The target is a DUF6894 domain-containing protein from Devosia, possibly a single domain of it: MPTYYFNVRQVNGTTTNETYAAEFADDEAARQEAGVAIAEMGRDTASLVGAMEFEVVVTTMNGHEIARRWARFVADDYR

The starting binder is a nanobody: QVQLQESGGGLVQAGGSLTLSCAVSGLTSDDYNIGWFRQAPGKEREFVAAIILSDDRTYYTDSVKGRFTISRDNAKNTVFLQMNSLKPEDTAVYYCAAPDLSDPYDDGNPEESMYWGQGTQVTVSS

The two are predicted to dock like this:
């Protein structure tokens, strides 16, 4: 029911931010979604070479930060 | 004390556009997030859009993405909701809201820790 704000930051030479809002039953459900989101982003980079960093920050509708998840993915190809 | 007053509601044809305004007073810092919510008859109030006043980050519910835009003026006293491509399902009373930052956070009832405006009616006819 409560709304949570998600800020997704991606670093790949440059920094980008995307935002979305979603409803969850409580803070713990929103924290779990941040974990799912970071895992899905890692899966989406499986075919890429190089380094990528992702950060997901969850904020309540009252402005309180309740979760921060961070991940770094690195893929190197050798000749 | 934070006070919020909505304006700009009215009757509009489907496919039309409307801009809502929220006049905000009593803010003590730029840390406020200002949100728009709406309530259709017989339904619970739902989130529409929010803007973070410190850095202008914006958030939208899925049903309005690409159609609605939240913004504010440079004086930071007014928050706008530009509504384009309006549909009959957008018919509701629209409220702006801000959190009471002096109130301890309670994840059980976050809406009780917010200041609310009086609401402005938006009616979209087919």

The site is a stretch of target strands bearing Thr3, Tyr5 and Thr19 to Ala21, together with a loop running from Thr60 to Gly63. The binder's Phe47, Ala50 and Tyr59 gather around target Tyr5. Its Phe37 and Met114 lie against target Met61, while its Asn33 hydrogen-bonds to that residue's backbone. Residues are numbered sequentially along each chain, not by an antibody scheme. All structures and outcomes here are a model's predictions, plausible but untested by experiment.

The starting design is the first reference, the best design so far, on which each step builds and against which it is judged. With methionine in place of Tyr59, in CDR2, predicted affinity decreases sharply. The tyrosine rests against target Tyr5, Thr19 and Tyr20, and without it the model finds no reliable binding position. A flexible chain may be a poor substitute for a broad ring here.

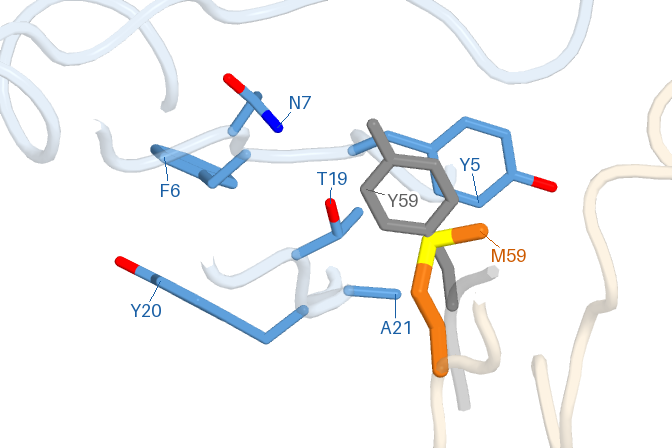
Methionine in place of binder Tyr59 near target Tyr5, Thr19 and Tyr20, with the old side chain gray, the new one orange and target residues blue. These views use one predicted model apiece and draw its polar contacts as dashes; the discussion ignores those that don't recur across predictions.

Threonine in place of Asn33, in CDR1, decreases predicted affinity. The asparagine hydrogen-bonds to the backbone of target Met61, whereas the variant cannot be placed with confidence. Threonine is polar too, but its branch next to the backbone may fit awkwardly.

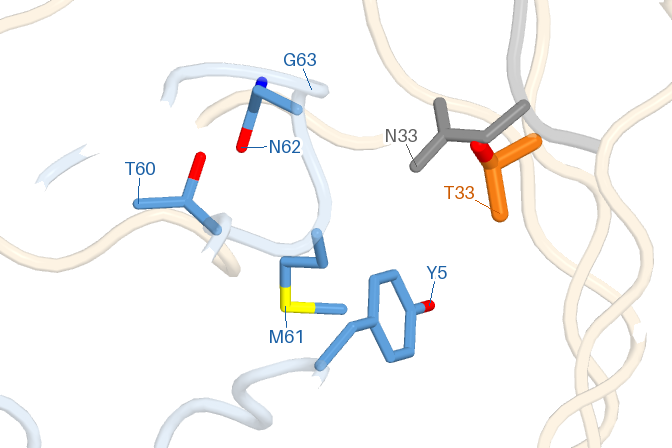
Threonine in place of binder Asn33, near target Tyr5 and Met61.

The next step puts leucine in place of both Ser113 and Met114, in CDR3, and predicted affinity decreases. Ser113 has no lasting target contact, while Met114 touches target Met61. Disturbing that methionine pair is a possible cause, but the variant's placement is uncertain and the two swaps cannot be separated.

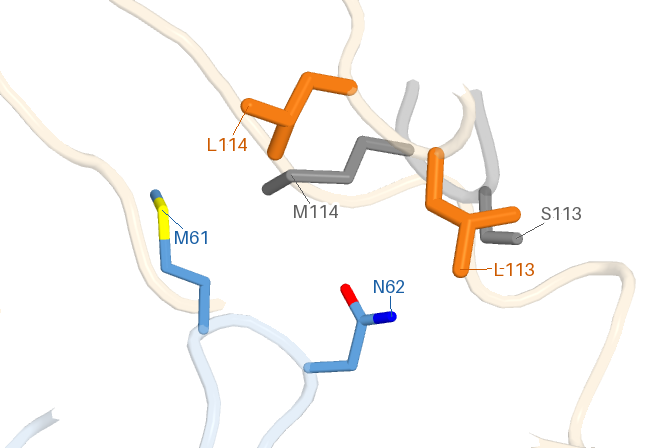
Leucines in place of binder Ser113 and Met114, with target Met61 and Asn62.

With serine in place of Asn33, predicted affinity increases. Serine keeps the hydrogen bond to the backbone of target Met61. Elsewhere, binder Tyr60 gains a backbone-to-backbone hydrogen bond with target Ala21, although binder Glu111 comes near the similarly charged target Glu23. The shorter side chain may let the nanobody settle better along the strands. The Ser33 design becomes the reference.

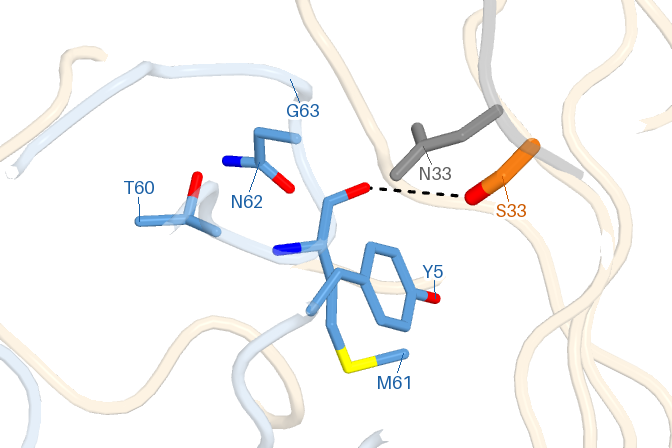
Serine in place of binder Asn33, near target Tyr5 and Met61.

Leucine in place of Pro99, in CDR3, brings a large decrease in predicted affinity. The proline sits against target Asn62, and the variant has no dependable docked position. Proline's ring restricts the backbone, so it may hold CDR3 in a shape that suits the target loop.

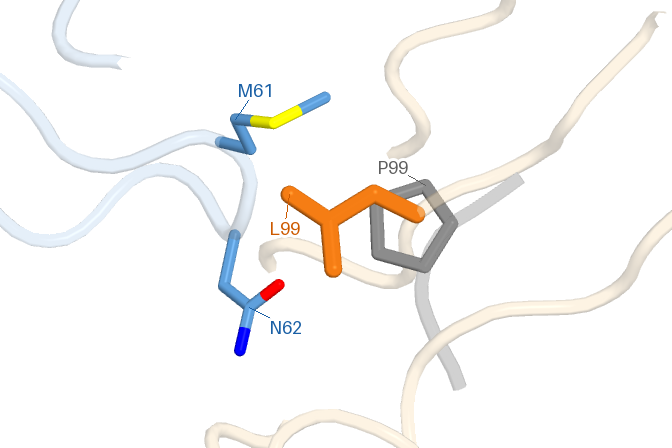
Leucine in place of binder Pro99, overlaid on the reference pose beside target Met61 and Asn62.

Glutamate in place of Tyr32, in CDR1, together with phenylalanine in place of Tyr105, in CDR3, decreases predicted affinity steeply. In the reference, Tyr32 covers target Tyr5 and Met61 to Gly63, while Tyr105 hydrogen-bonds to target Asp27 and touches target Thr60 and His64. One swap trades a ring for a charge and the other removes a hydroxyl. Either could be why no convincing complex emerges.

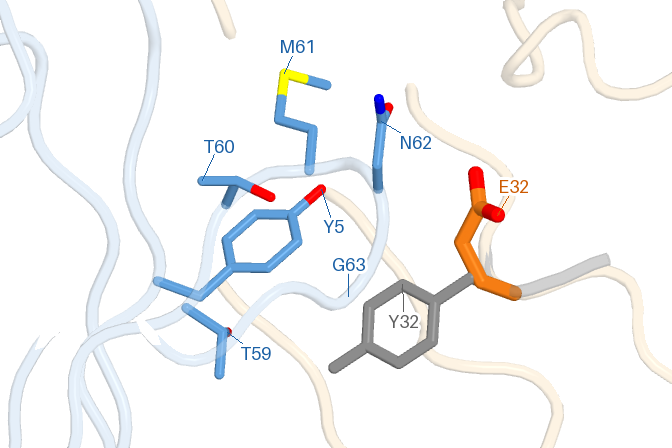
Glutamate in place of binder Tyr32, overlaid on the reference pose near target Tyr5 and Met61 to Gly63.

Valine in place of Tyr32 decreases predicted affinity greatly, and the model cannot seat the variant reliably. This swap isolates position 32. Valine is hydrophobic but probably too short to span target Tyr5 and the Met61 loop as the ring does.

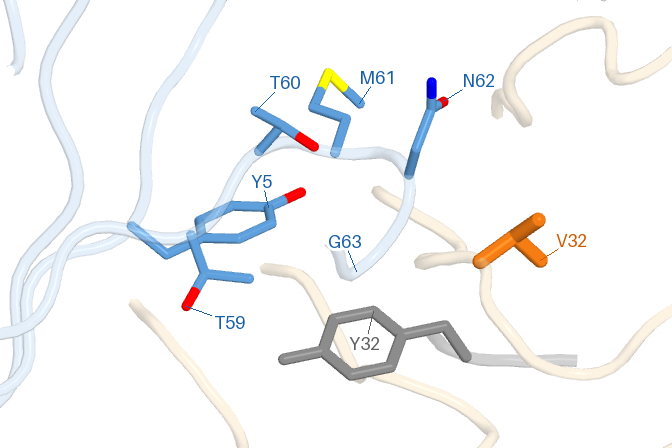
Valine in place of binder Tyr32, with target Tyr5 and Met61 to Gly63.

With glycine in place of Ser33 and valine in place of Pro99, predicted affinity decreases sharply. The swaps remove side chains at positions that meet target Met61 and Asn62, and no trustworthy pose remains. Both may also loosen the binder's loops, though their shares of the loss are unknown.

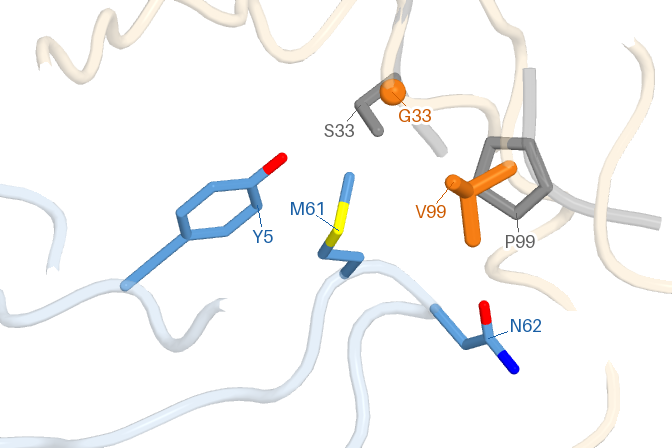
Glycine in place of binder Ser33 and valine in place of Pro99, overlaid on the reference pose with target Tyr5, Met61 and Asn62.

Proline in place of Tyr32 decreases predicted affinity. It still touches target Asn62 and Gly63 but no longer reaches target Tyr5 or Met61, which suggests that covering only part of this patch is not enough.

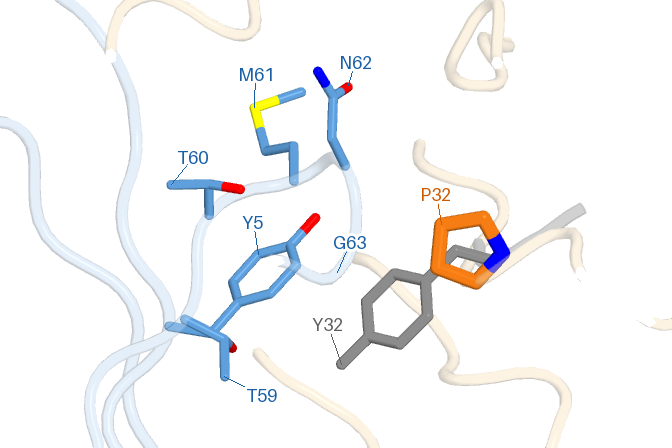
Proline in place of binder Tyr32, with target Tyr5 and Met61 to Gly63.

Asparagine in place of Ser33, paired with serine in place of Tyr105, leaves predicted affinity about unchanged. Asn33 now touches and hydrogen-bonds to target Tyr5 instead of bonding to target Met61. Ser105 gives up the tyrosine's contacts with target Asp27, Thr60 and His64, so these seem dispensable, at least in this pairing. The reference keeps Ser33 and Tyr105.

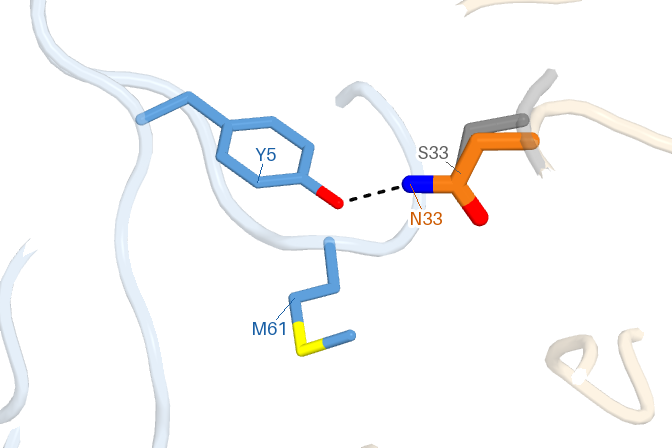
Asparagine in place of binder Ser33, beside target Tyr5 and Met61.

Methionine in place of Tyr59, now on the Ser33 reference, again causes a large decrease in predicted affinity. Without the ring against target Tyr5, Thr19 and Tyr20, the pose is once more uncertain. The gain at position 33 evidently does not compensate.

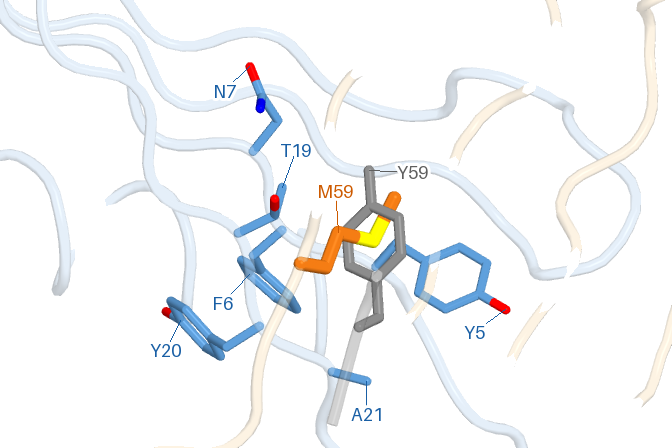
Methionine in place of binder Tyr59, near target Tyr5, Thr19 and Tyr20.

Threonine in place of Arg57, in CDR2, increases predicted affinity. The arginine only grazes target Asn7, and the threonine only grazes target Thr19, so the contacts do not explain the gain. Threonine's general preference for strand conformations might contribute. Thr57 joins Ser33 in the reference.

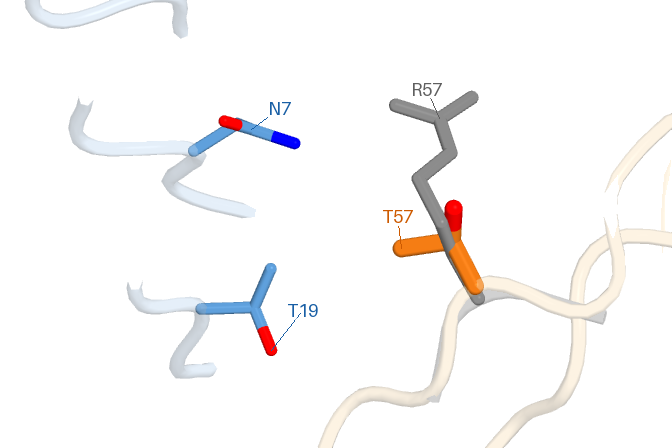
Threonine in place of binder Arg57, with target Asn7 and Thr19.

In CDR3, methionine in place of Leu101 and aspartate in place of Pro110 together increase predicted affinity. Met101 rests on target Asn62, which the leucine scarcely reaches, while Asp110 loses the proline's contacts with target Pro2 and Met61. Next door, binder Asn109 gains contact with target Thr60 and hydrogen bonds to the backbones of target Thr3 and Met61. The loop appears to rearrange, though neither swap can be credited alone. Both pass into the reference.

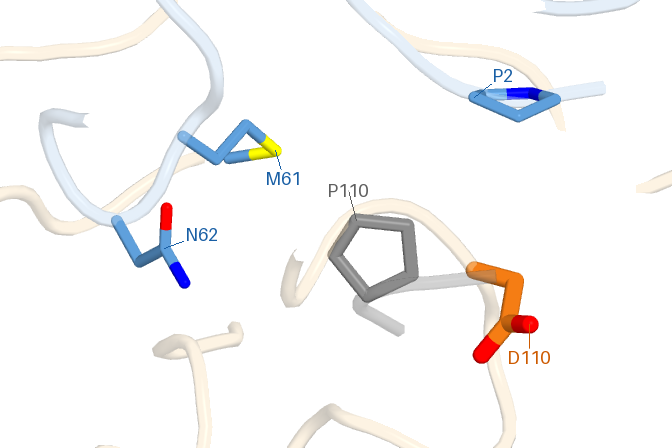
Aspartate in place of binder Pro110, with target Pro2, Met61 and Asn62.

With methionine in place of Tyr32, predicted affinity decreases. The methionine preserves contact with target Asn62 and Gly63 but loses target Tyr5. As with proline, the missing contact between the two aromatic rings is a likely cost.

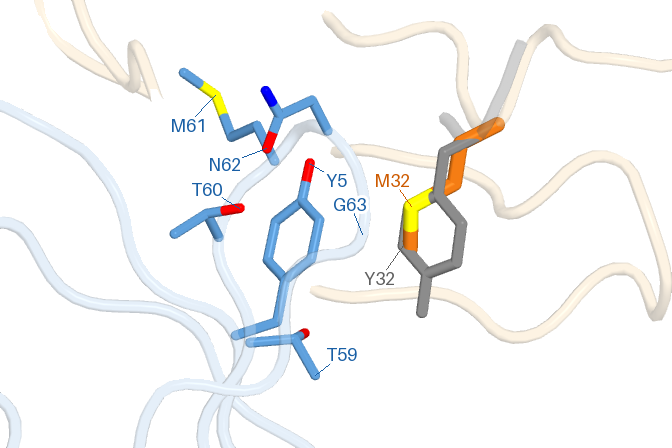
Methionine in place of binder Tyr32, near target Tyr5, Asn62 and Gly63.

Asparagine in place of Tyr32, combined with aspartate in place of Asn109, decreases predicted affinity. Asn32 holds none of the ring's contacts. Asp109 still touches target Pro2 but loses target Thr60 and the backbone hydrogen bonds, and it brings a negative charge close to target Asp27. Lost packing and charge repulsion could both contribute.

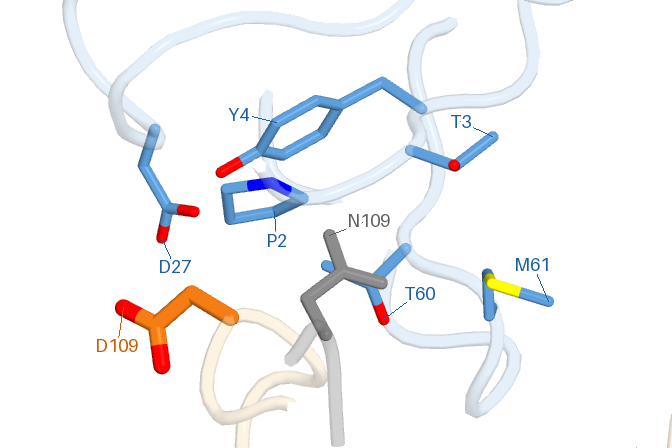
Aspartate in place of binder Asn109, with target Pro2, Thr3, Asp27, Thr60 and Met61.

Phenylalanine in place of Ala50, in CDR2, produces a steep decrease in predicted affinity and leaves no credible pose. Alanine's methyl group already meets target Tyr5, so there is probably no room for an added ring.

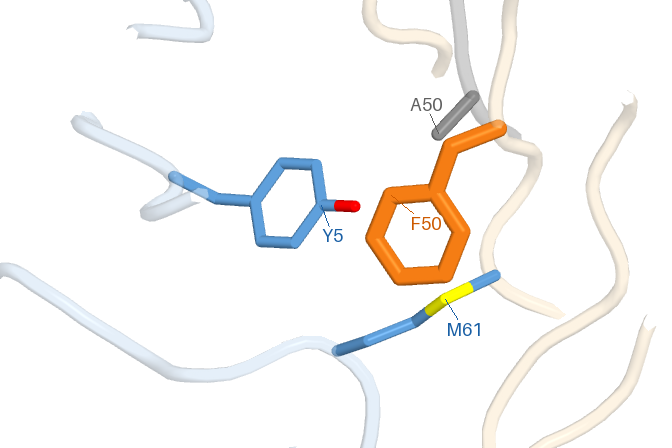
Phenylalanine in place of binder Ala50, beside target Tyr5 and Met61.

With tyrosine in place of Ser33, predicted affinity decreases greatly. In the current reference, the serine hydrogen-bonds to both target Tyr5 and the backbone of target Met61. The new ring touches target Tyr5 but makes neither bond. Binder Phe47, Ile52 and Pro99 lose their packing against target Glu23, Tyr5 and Met61, respectively, although binder Asn109 picks up target Tyr4. Such scattered losses suggest that the bulk pushes the surfaces out of alignment.

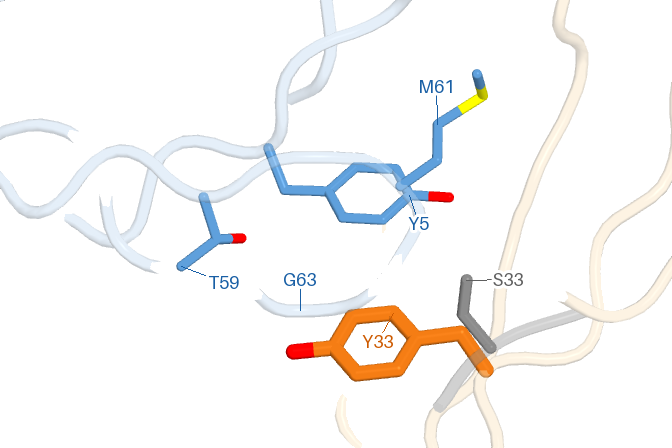
Tyrosine in place of binder Ser33, near target Tyr5 and Met61.

Glutamine in place of Asn109 makes little difference to predicted affinity. The longer amide stays against target Pro2 and exchanges asparagine's other contacts for a hydrogen bond to target Tyr4. A neutral amide seems to have more than one way to fit here. The reference retains Asn109.

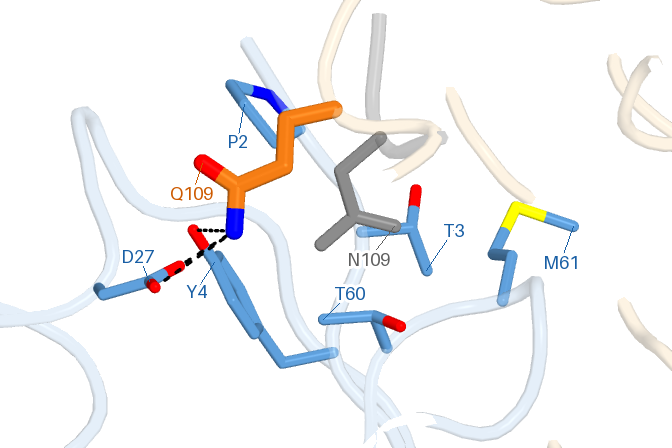
Glutamine in place of binder Asn109, with target Pro2, Thr3, Tyr4, Thr60 and Met61.

Leucine in place of Tyr59 decreases predicted affinity. It touches the same target residues, Tyr5, Thr19 and Tyr20. Binder Thr57 gains contact with target Thr19, while binder Lys65 loses its hydrogen bond to that residue's backbone. Taken with the methionine steps, this suggests that a flat aromatic ring fits the strands better than an aliphatic chain.

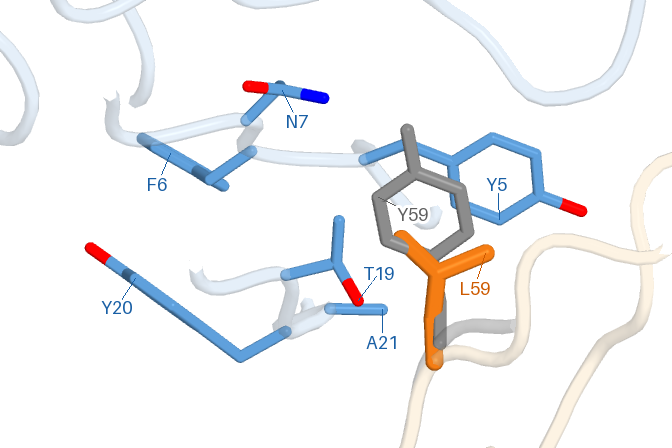
Leucine in place of binder Tyr59, near target Tyr5, Thr19 and Tyr20.

The best design overall carries serine in place of Asn33, threonine in place of Arg57, methionine in place of Leu101 and aspartate in place of Pro110. Its predicted affinity is far higher than the starting nanobody's, and its interface is modelled with moderate confidence.

Its sequence is: QVQLQESGGGLVQAGGSLTLSCAVSGLTSDDYSIGWFRQAPGKEREFVAAIILSDDTTYYTDSVKGRFTISRDNAKNTVFLQMNSLKPEDTAVYYCAAPDMSDPYDDGNDEESMYWGQGTQVTVSS

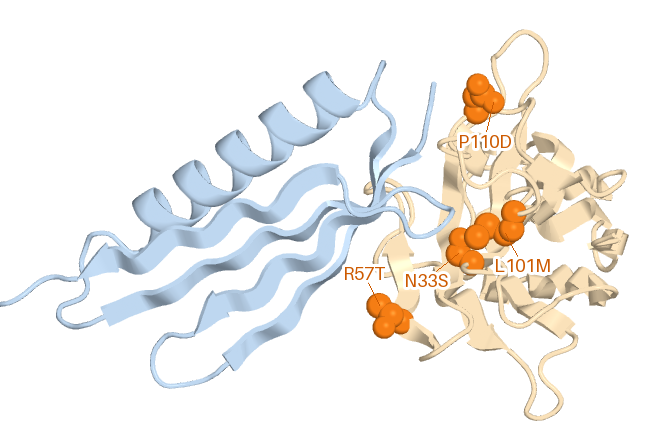
The final complex, with the target pale blue, the binder pale orange and the changed side chains Ser33, Thr57, Met101 and Asp110 as orange spheres.

The predictions favor a binder that surrounds target Tyr5 while holding the Met61 loop. That means tyrosines at binder positions 32 and 59, one linking target Tyr5 to the loop and the other linking it to target Thr19 and Tyr20. Small residues suit the nearby positions: alanine at 50 and a hydrogen-bonding serine at 33. Binder Phe37 and Phe47 add packing, and binder Thr58 and Tyr60 bond to the target strand through their backbones, though no step tests these four.

In CDR3, the predictions favor keeping Pro99, taking Met101 and Asp110 as a pair, and having a neutral amide at 109, with weaker support for keeping Met114. At the edge of the CDR2 contact, they prefer threonine to arginine at 57. They argue against bulky rings at 33 or 50, threonine at 33 and loss of the ring at 32 or 59, and, more tentatively, against a negative charge at 109 close to target Asp27.